# Reshaping an antibody interface against gacD

The starting design is an antibody Fv that sits across helices and loops of the Rho GTPase-activating protein gacD from Dictyostelium discoideum.

Target: APFSSATLSFINIFKIITALKKTNAIETEGLFRVNGNAESVRSLWLMLNNVQEAIPVDGNSSAHDLAGLLKLYLRESKFPLVPLELFTSPAVPATIDEARVFVEEKLPTENVRVLSYLIEYLEQVSLKSSINKMNPIGLGVCFAPNILRSVNTNPSNPQFQVHMTNIQSHCNFITLLIENRLKIF

Starting design: VH: EVQLVESGGGVVQPGRSLRLSCSASGFTFSAYAMSWVRQAPGKGLEWVAYISGSGVATYYPDSVKGRFTISRDNSKNTLFLQMDSLRPEDTGVYFCARDQPYWTTLSYFDYWGQGTPVTVSS VL: DIQMTQSPSSLSASVGDRVTITCRASQDISENLTWYQQTPGKAPKLLIYTASNLQSGVPSRFSGSGSGTDYTFTISSLQPEDIATYYCQQYWSYPWTFGQGTKLQIT

The predicted pose of the binder on its target:
């Protein structure tokens, strides 16, 4: 079945992260890198459209399914959390100061709120890397393509091609945010 | 049970076209990215096309870009590869491969079809 | 393009031996590496994904490790059914590329 487009919202990110916390997912080896069950993830994503209800957490919900849900939500939002079109000069922030300027001056306020909350959780995950094996670089790899997206998905668009050739710089940017959250946000 | 069955291979002259099909069953087809991978006789594997679950994003290596077109019909659980301007170096077995769910940011092939042979020679 | 170089290109070993195959990437691929087994006349089969994760249903004698540019695939105790060609594949950056393969034979 087709995935419906949804507006990115703080409420939905909050619901997903709350479910991850309730399952103590942070102690799960390979969190965000090991795939959940694709059918389960899709079912959870369809249920997410009911904003009045918390995501069911029954102790048997796979942490990997909830992790997949977070990635799918970011990937399928109608507008990206970080639009690649905002990277003009320099193309991708590479230093703490450049990232702070980007967050303060270029990214819309609601996107900053969602991004800050997401990065805070990813920072918490990375601090438990001795248990879960997910350091900031590994999380950057898992999240960059879902966070940093073009609003234009046409494969022939030059901005789409730049995204595909700059994947390491995109991963490095997310890594930078996780490692330096308090200095940037 | 995941099954992938390719068809449409054959013997053609250089410059001609072929259209390969891959029938998928046993999984939610639209949730998965799909790829075509080829193997020339006695040689290794070469990825030749990728398509996202929705069909919106496609990628190709330079060796086939502009000549090959990957597409899918999610209502019929079918993947296609249109191969135009075929060259002798395109000769090989073409595998339909299930990639990962498109949101995972991973690209490796957990299920493969048996392959369909394509021979390009005069 | 990221070049993937496997060593050795071919290898013979006895049943019970520990077998090691290496795969070197031309740049850091951050563990975005997969190992496949291809028996003659058949399609490839996924063994290991993300450098070290064993695919469901794959025997535990198979393992993978590595980081950065250098990756290793190991069969801890070689079995007769392990006769195959083994391929690594990177999925860090387009185009996705495979190693040239390692043909394993049993003496």
């Amino acid at each position: 079945a087709p995935f419906s487009s949804a507006t990115l919202s703080f409420i939905n990110i909050f619901k997903i992260i709350t479910a991850l916390k309730k399952t103590n997912a942070i102690e799960t080896e390979g969190l965000f890198r090991v795939n959940g069950n694709a059918e389960s993830v899709r079912s959870l994503w369809l249920m997410l459209n009911n904003v009045q209800e918390a995501i069911p957490v029954d102790g048997n919900s796979s942490a990997h399914d909830l992790a997949g849900l977070l990635k799918l939500y970011l990937r399928e939002s109608k507008f990206p959390l970080v639009p690649l079109e905002l990277f003009t000069s320099p193309a991708v922030p590479a230093t703490i100061d450049e990232a702070r300027v980007f967050v303060e001056e270029k990214l819309p306020t609601e996107n900053v709120r969602v991004l800050s909350y997401l990065i805070e959780y990813l920072e918490q995950v990375s601090l438990k890397s001795s248990i879960n094996k997910m350091n900031p670089i590994g999380l950057g790899v898992c999240f960059a393509p879902n966070i940093l997206r073009s609003v234009n998905t046409n494969p022939s668009n030059p901005q789409f091609q730049v995204h595909m050739t700059n994947i390491q710089s995109h991963c490095n940017f997310i890594t930078l945010l996780i490692e330096n959250r308090l200095k940037i946000f | 049970e995941v099954q992938l069955v390719e068809s449409g291979g054959g013997v053609v002259q250089p410059g001609r076209s072929l259209r390969l099909s891959c029938s998928a069953s046993g999984f939610t087809f639209s949730a998965y990215a799909m790829s075509w991978v080829r193997q020339a006789p006695g040689k290794g594997l070469e990825w030749v096309a990728y398509i996202s679950g929705s069909g919106v994003a496609t990628y190709y290596p330079d060796s086939v870009k502009g000549r090959f077109t990957i597409s899918r019909d999610n209502s019929k659980n079918t993947l296609f590869l249109q191969m135009d301007s075929l060259r002798p170096e395109d000769t090989g077995v073409y595998f339909c491969a299930r990639d990962q769910p498109y949101w995972t940011t991973l690209s490796y092939f957990d299920y493969w079809g048996q392959g369909t042979p394509v021979t390009v020679s005069s | 393009d990221i070049q993937m170089t496997q060593s050795p290109s071919s290898l013979s070993a006895s049943v019970g031996d520990r077998v090691t195959i290496t795969c070197r990437a031309s740049q850091d691929i951050s563990e975005n590496l997969t190992w496949y087994q291809q028996t003659p006349g058949k399609a490839p089969k996924l063994l290991i994904y993300t450098a070290s994760n064993l695919q469901s249903g794959v025997p535990s004698r198979f393992s993978g490790s590595g980081s950065g540019t250098d990756y290793t695939f190991t069969i801890s105790s070689l079995q007769p059914e392990d006769i195959a060609t083994y391929y690594c594949q990177q999925y860090w950056s387009y185009p996705w590329t495979f190693g040239q393969g390692t043909k394993l034979q049993i003496t």

HC and LC mark the binder's heavy and light chains, each numbered sequentially. CDR-H3 forms the center of the interface: HC W103 nestles among target A38, V41, G68, K71, L72 and R75, while HC Y102 lies against target L72, R75 and E76. All structures and outcomes here are computed, not measured. Each design is compared with the parent, the best design so far.

## HC F27R and LC N53S

Tighter or looser predicted binding after these replacements? Neither, really.

HC F27 has no lasting target contact, whereas arginine forms a salt bridge with target E39. Meanwhile, HC T28 loses a hydrogen bond to that glutamate, and LC S53 gives up a faint contact with target V34. Gains and losses may cancel. The parent stays.

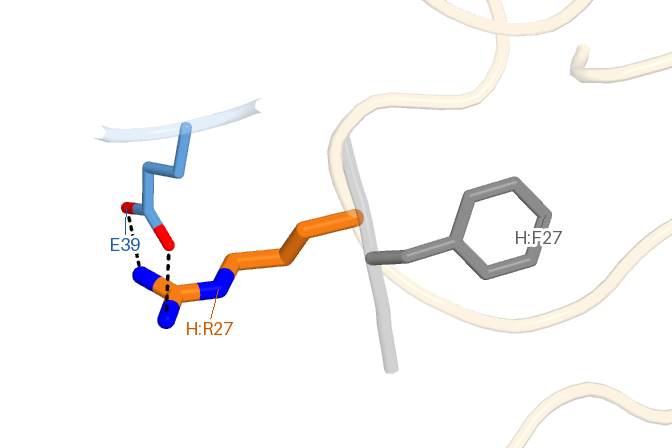
HC F27R, with the old side chain in gray, the new in orange and target E39 in blue. Dashes in these pictures mark polar contacts in a single prediction; only those that persist from model to model count as bonds in the text.

## HC T28R and LC S30E

What would you expect from this pair? Expect far weaker binding.

In the parent, HC T28 hydrogen-bonds to target E39, and LC S30 grazes target R33 and I137. The new design cannot be placed reliably on gacD, so contacts cannot explain the drop. Neither replacement is kept.

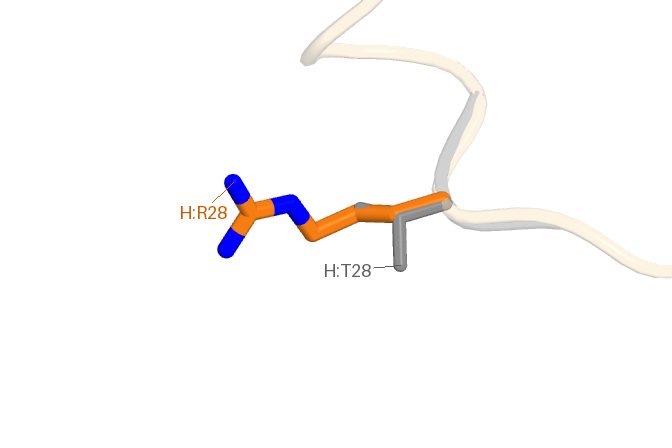
HC T28R, with the old binder overlaid on the new pose and no target residue near enough to draw.

## HC T104E, LC N32Y and LC N53R

Does this design lose or gain predicted affinity? It gains.

HC E104 keeps threonine's contact with target N35 and adds a salt bridge to target K71. LC Y32 packs against target R33 and V141, which the smaller asparagine only brushes. LC R53 firms up a marginal contact with target V34 and hydrogen-bonds to the backbone of target E29. Charge pairing and longer reach plausibly help, though the credit cannot be divided. This becomes the parent.

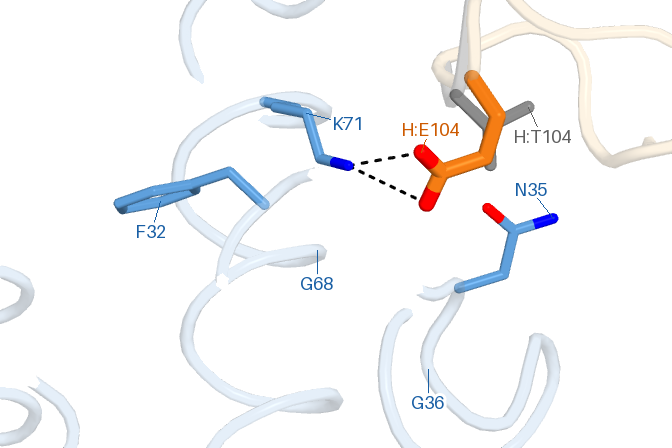
HC T104E among target F32, N35, G36, G68 and K71.

## HC T105S and LC T50K

Do these replacements compromise predicted binding? Yes, they do.

HC T105 rests on target C142 and P145; serine contacts target V141 and C142 instead, hydrogen-bonding to the V141 backbone. LC K50 lies against target R33 as threonine does, but brings like charges together. Repulsion is a reasonable suspect, although the lysine is not tested alone. The parent stays.

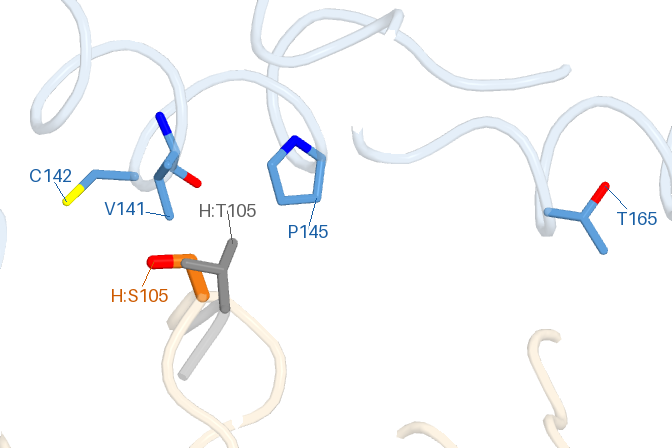
HC T105S beside target V141, C142, P145 and T165.

## HC T105N and LC E31Q

Is modelled binding tighter or looser with this pair? It is about the same.

HC N105 retains threonine's packing against target P145 and adds hydrogen bonds to target R75, N146 and the C142 backbone. LC Q31 turns a glancing contact with target R33 into a hydrogen bond. Packing lost elsewhere, including HC Y32 against target A38, may offset these gains. Neither replacement carries forward.

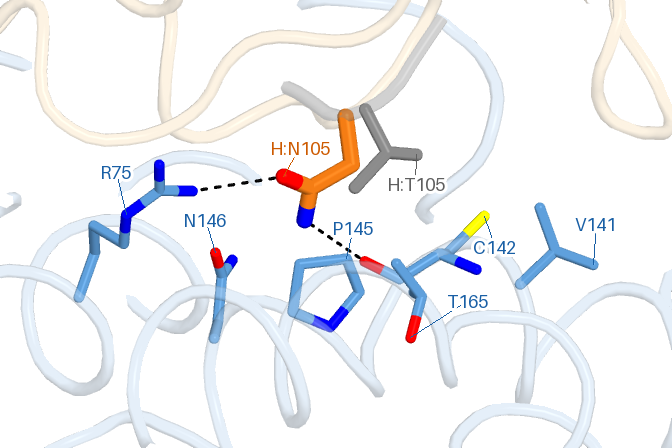
HC T105N with target R75, C142, P145 and N146.

## HC A31D and HC T105G

What should we expect when these are made together? Expect stronger binding.

HC A31 hardly reaches target R42, but aspartate forms a salt bridge with it. HC G105, lacking a side chain, surrenders most of threonine's contact with target C142 and P145. The charge pair may outweigh that loss, or glycine may let the loop settle more comfortably. Both enter the parent.

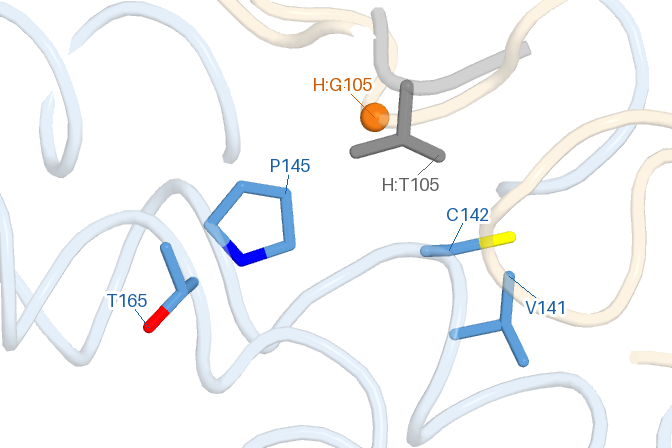
HC T105G near target V141, C142, P145 and T165.

## HC D31A and HC Q100W

Is predicted affinity lost or gained here? It is lost, by a wide margin.

These replacements remove the side chains that form a salt bridge with target R42 and a hydrogen bond with target N35, respectively. Bulky tryptophan may also crowd a polar site, but there is no trustworthy pose to confirm this. The parent stays.

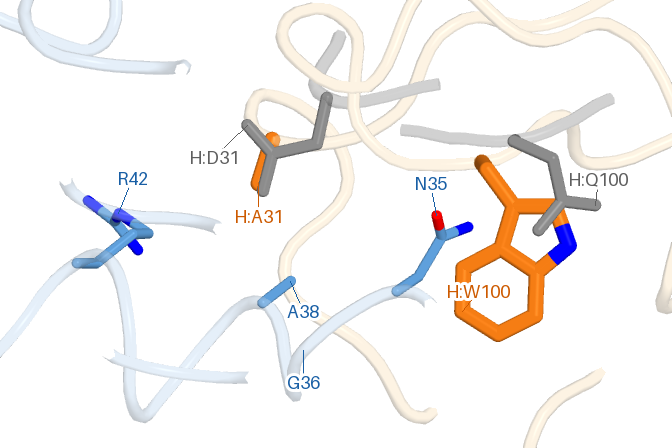
HC Q100W and HC D31A with target N35, G36, A38 and R42.

## HC V56N

Does HC V56N compromise modelled binding? No, it roughly matches the parent.

In CDR-H2, valine touches target T153 and F160, while the more polar asparagine keeps only T153. The F160 contact therefore seems dispensable. Valine stays.

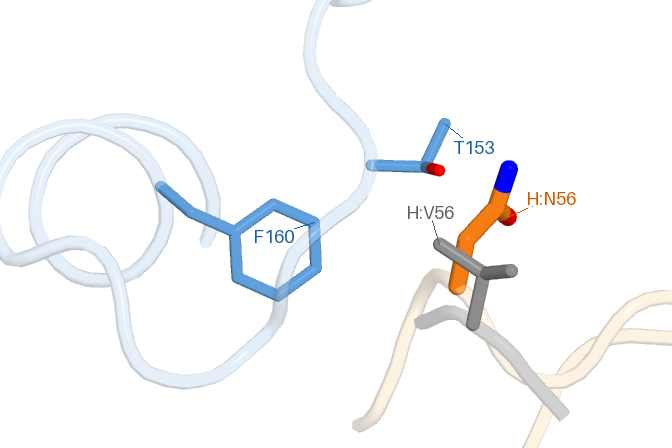
HC V56N beside target T153 and F160.

## HC V56F

Tighter or looser predicted binding with phenylalanine here? Neither, really.

The ring meets target T153 and F160 just as valine does, so the extra hydrophobic bulk appears to add little. The parent is unchanged.

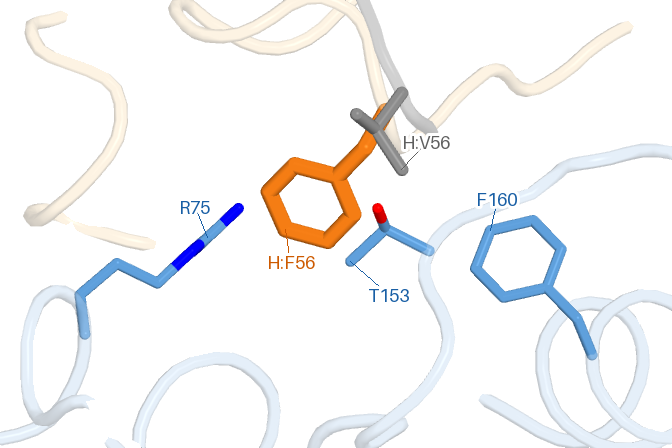
HC V56F with target R75, T153 and F160.

## LC W92Q

What would you expect from LC W92Q? Expect stronger binding.

The parent's CDR-L3 tryptophan leans on target I137 and V141, and glutamine retains only V141. The contacts do not explain the gain, though a smaller, polar side chain may be easier to accommodate. Glutamine carries forward.

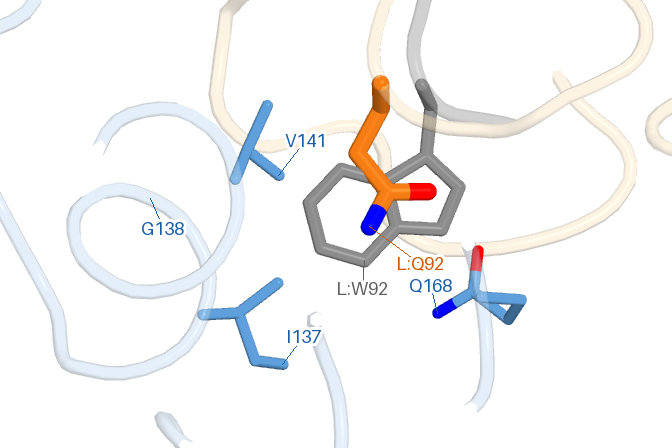
LC W92Q near target I137, G138, V141 and Q168.

## LC T50N

Does LC T50N lose or gain predicted affinity? It does neither.

Asparagine sits against target R33 much as threonine does. Both are small, polar and uncharged, which may make them interchangeable in this part of CDR-L2. Threonine stays.

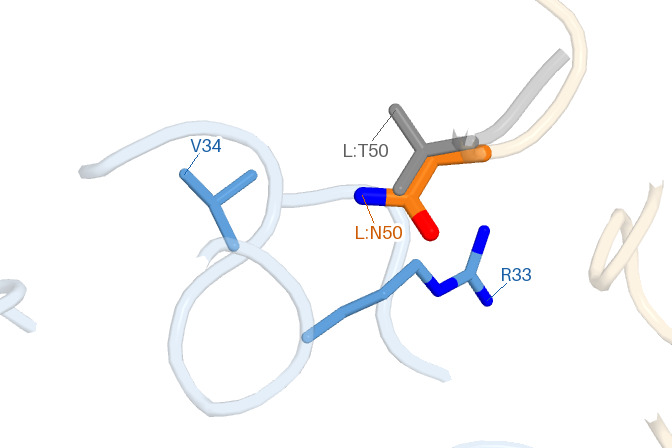
LC T50N beside target R33 and V34.

## LC T50Q

Does glutamine here compromise computed binding? No, it is about level with the parent.

The longer side chain keeps the contact with target R33, hydrogen-bonds to its backbone and reaches target V34. These additions may only repay the cost of ordering a flexible side chain. The parent stays.

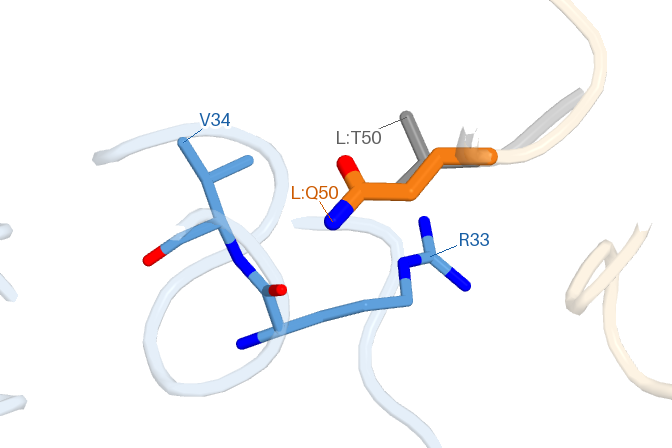
LC T50Q with target R33 and V34.

## HC T58Q

Is binding predicted to be tighter or looser after HC T58Q? Slightly tighter.

Threonine skims target Q161 and M164, and glutamine makes no consistent target contact, leaving this small gain unexplained. The design becomes the parent.

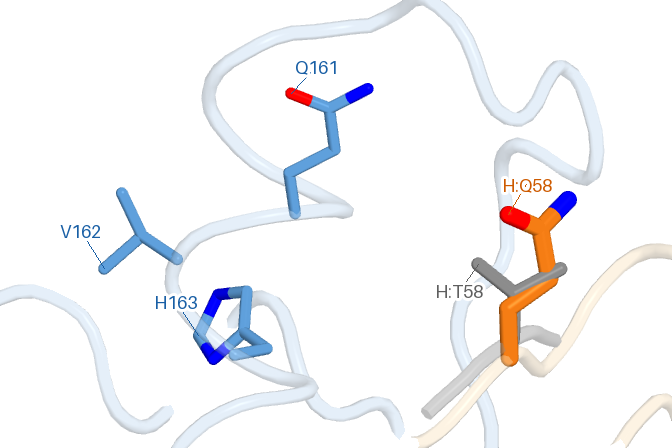
HC T58Q with target Q161, V162 and H163.

## HC V56H

What should we expect from HC V56H? Expect weaker binding, probably.

Histidine keeps valine's contact with target T153 and hydrogen-bonds to its backbone, but loses target F160. Asparagine loses F160 too without an evident penalty, so that loss alone is no explanation. Valine remains.

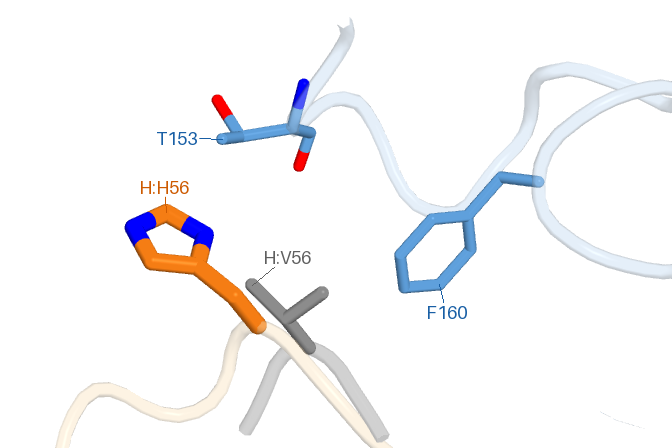
HC V56H beside target T153 and F160.

## LC E31Y

Does LC E31Y lose or gain predicted affinity? It gains slightly.

In the current parent, LC E31 forms a salt bridge with target R33 but lies near the like-charged target E29. Tyrosine instead packs against target R33 and K133. Relief from repulsion, plus an aromatic ring against long basic side chains, may outweigh the lost bridge. Tyrosine is kept.

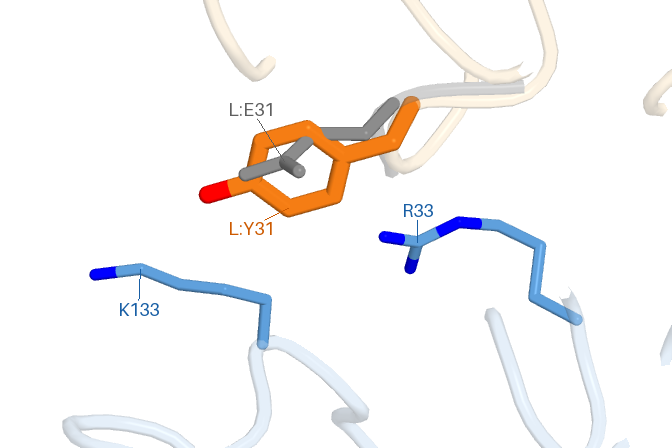
LC E31Y with target R33 and K133.

## The resulting design

The best design carries HC A31D, T58Q, T104E and T105G with LC E31Y, N32Y, N53R and W92Q. Its predicted binding is far better than the start's, and its interface is confidently modelled.

Final design: VH: EVQLVESGGGVVQPGRSLRLSCSASGFTFSDYAMSWVRQAPGKGLEWVAYISGSGVAQYYPDSVKGRFTISRDNSKNTLFLQMDSLRPEDTGVYFCARDQPYWEGLSYFDYWGQGTPVTVSS VL: DIQMTQSPSSLSASVGDRVTITCRASQDISYYLTWYQQTPGKAPKLLIYTASRLQSGVPSRFSGSGSGTDYTFTISSLQPEDIATYYCQQYQSYPWTFGQGTKLQIT

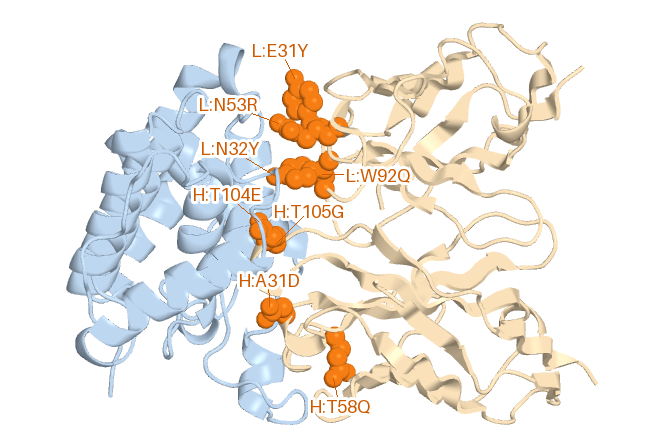
The whole final complex, with gacD in pale blue, the binder in pale orange and side chains that differ from the start as orange spheres.

## What gacD wants from a binder

The predictions favor designs with an aromatic CDR-H3 core, HC Y102 and W103, against the helical surface around target L72, although neither residue is varied here. Around it, they favor HC Q100 hydrogen-bonding to target N35, and acidic HC D31 and E104 facing target R42 and K71. Those preferences, like glycine at HC 105, are inferred from combined replacements.

On the light chain, the favored design sets tyrosines at LC 31 and 32 against target R33, and arginine at LC 53 against target V34. Glutamine is preferred to tryptophan at LC 92, while neutral polar side chains suit LC 50. At HC 56, valine, asparagine and phenylalanine fare alike.

The predictions argue against the pairs containing LC T50K, HC T28R or HC Q100W, and probably against histidine at HC 56. They also caution against simply collecting hydrogen bonds, since several designs add them without improving predicted binding.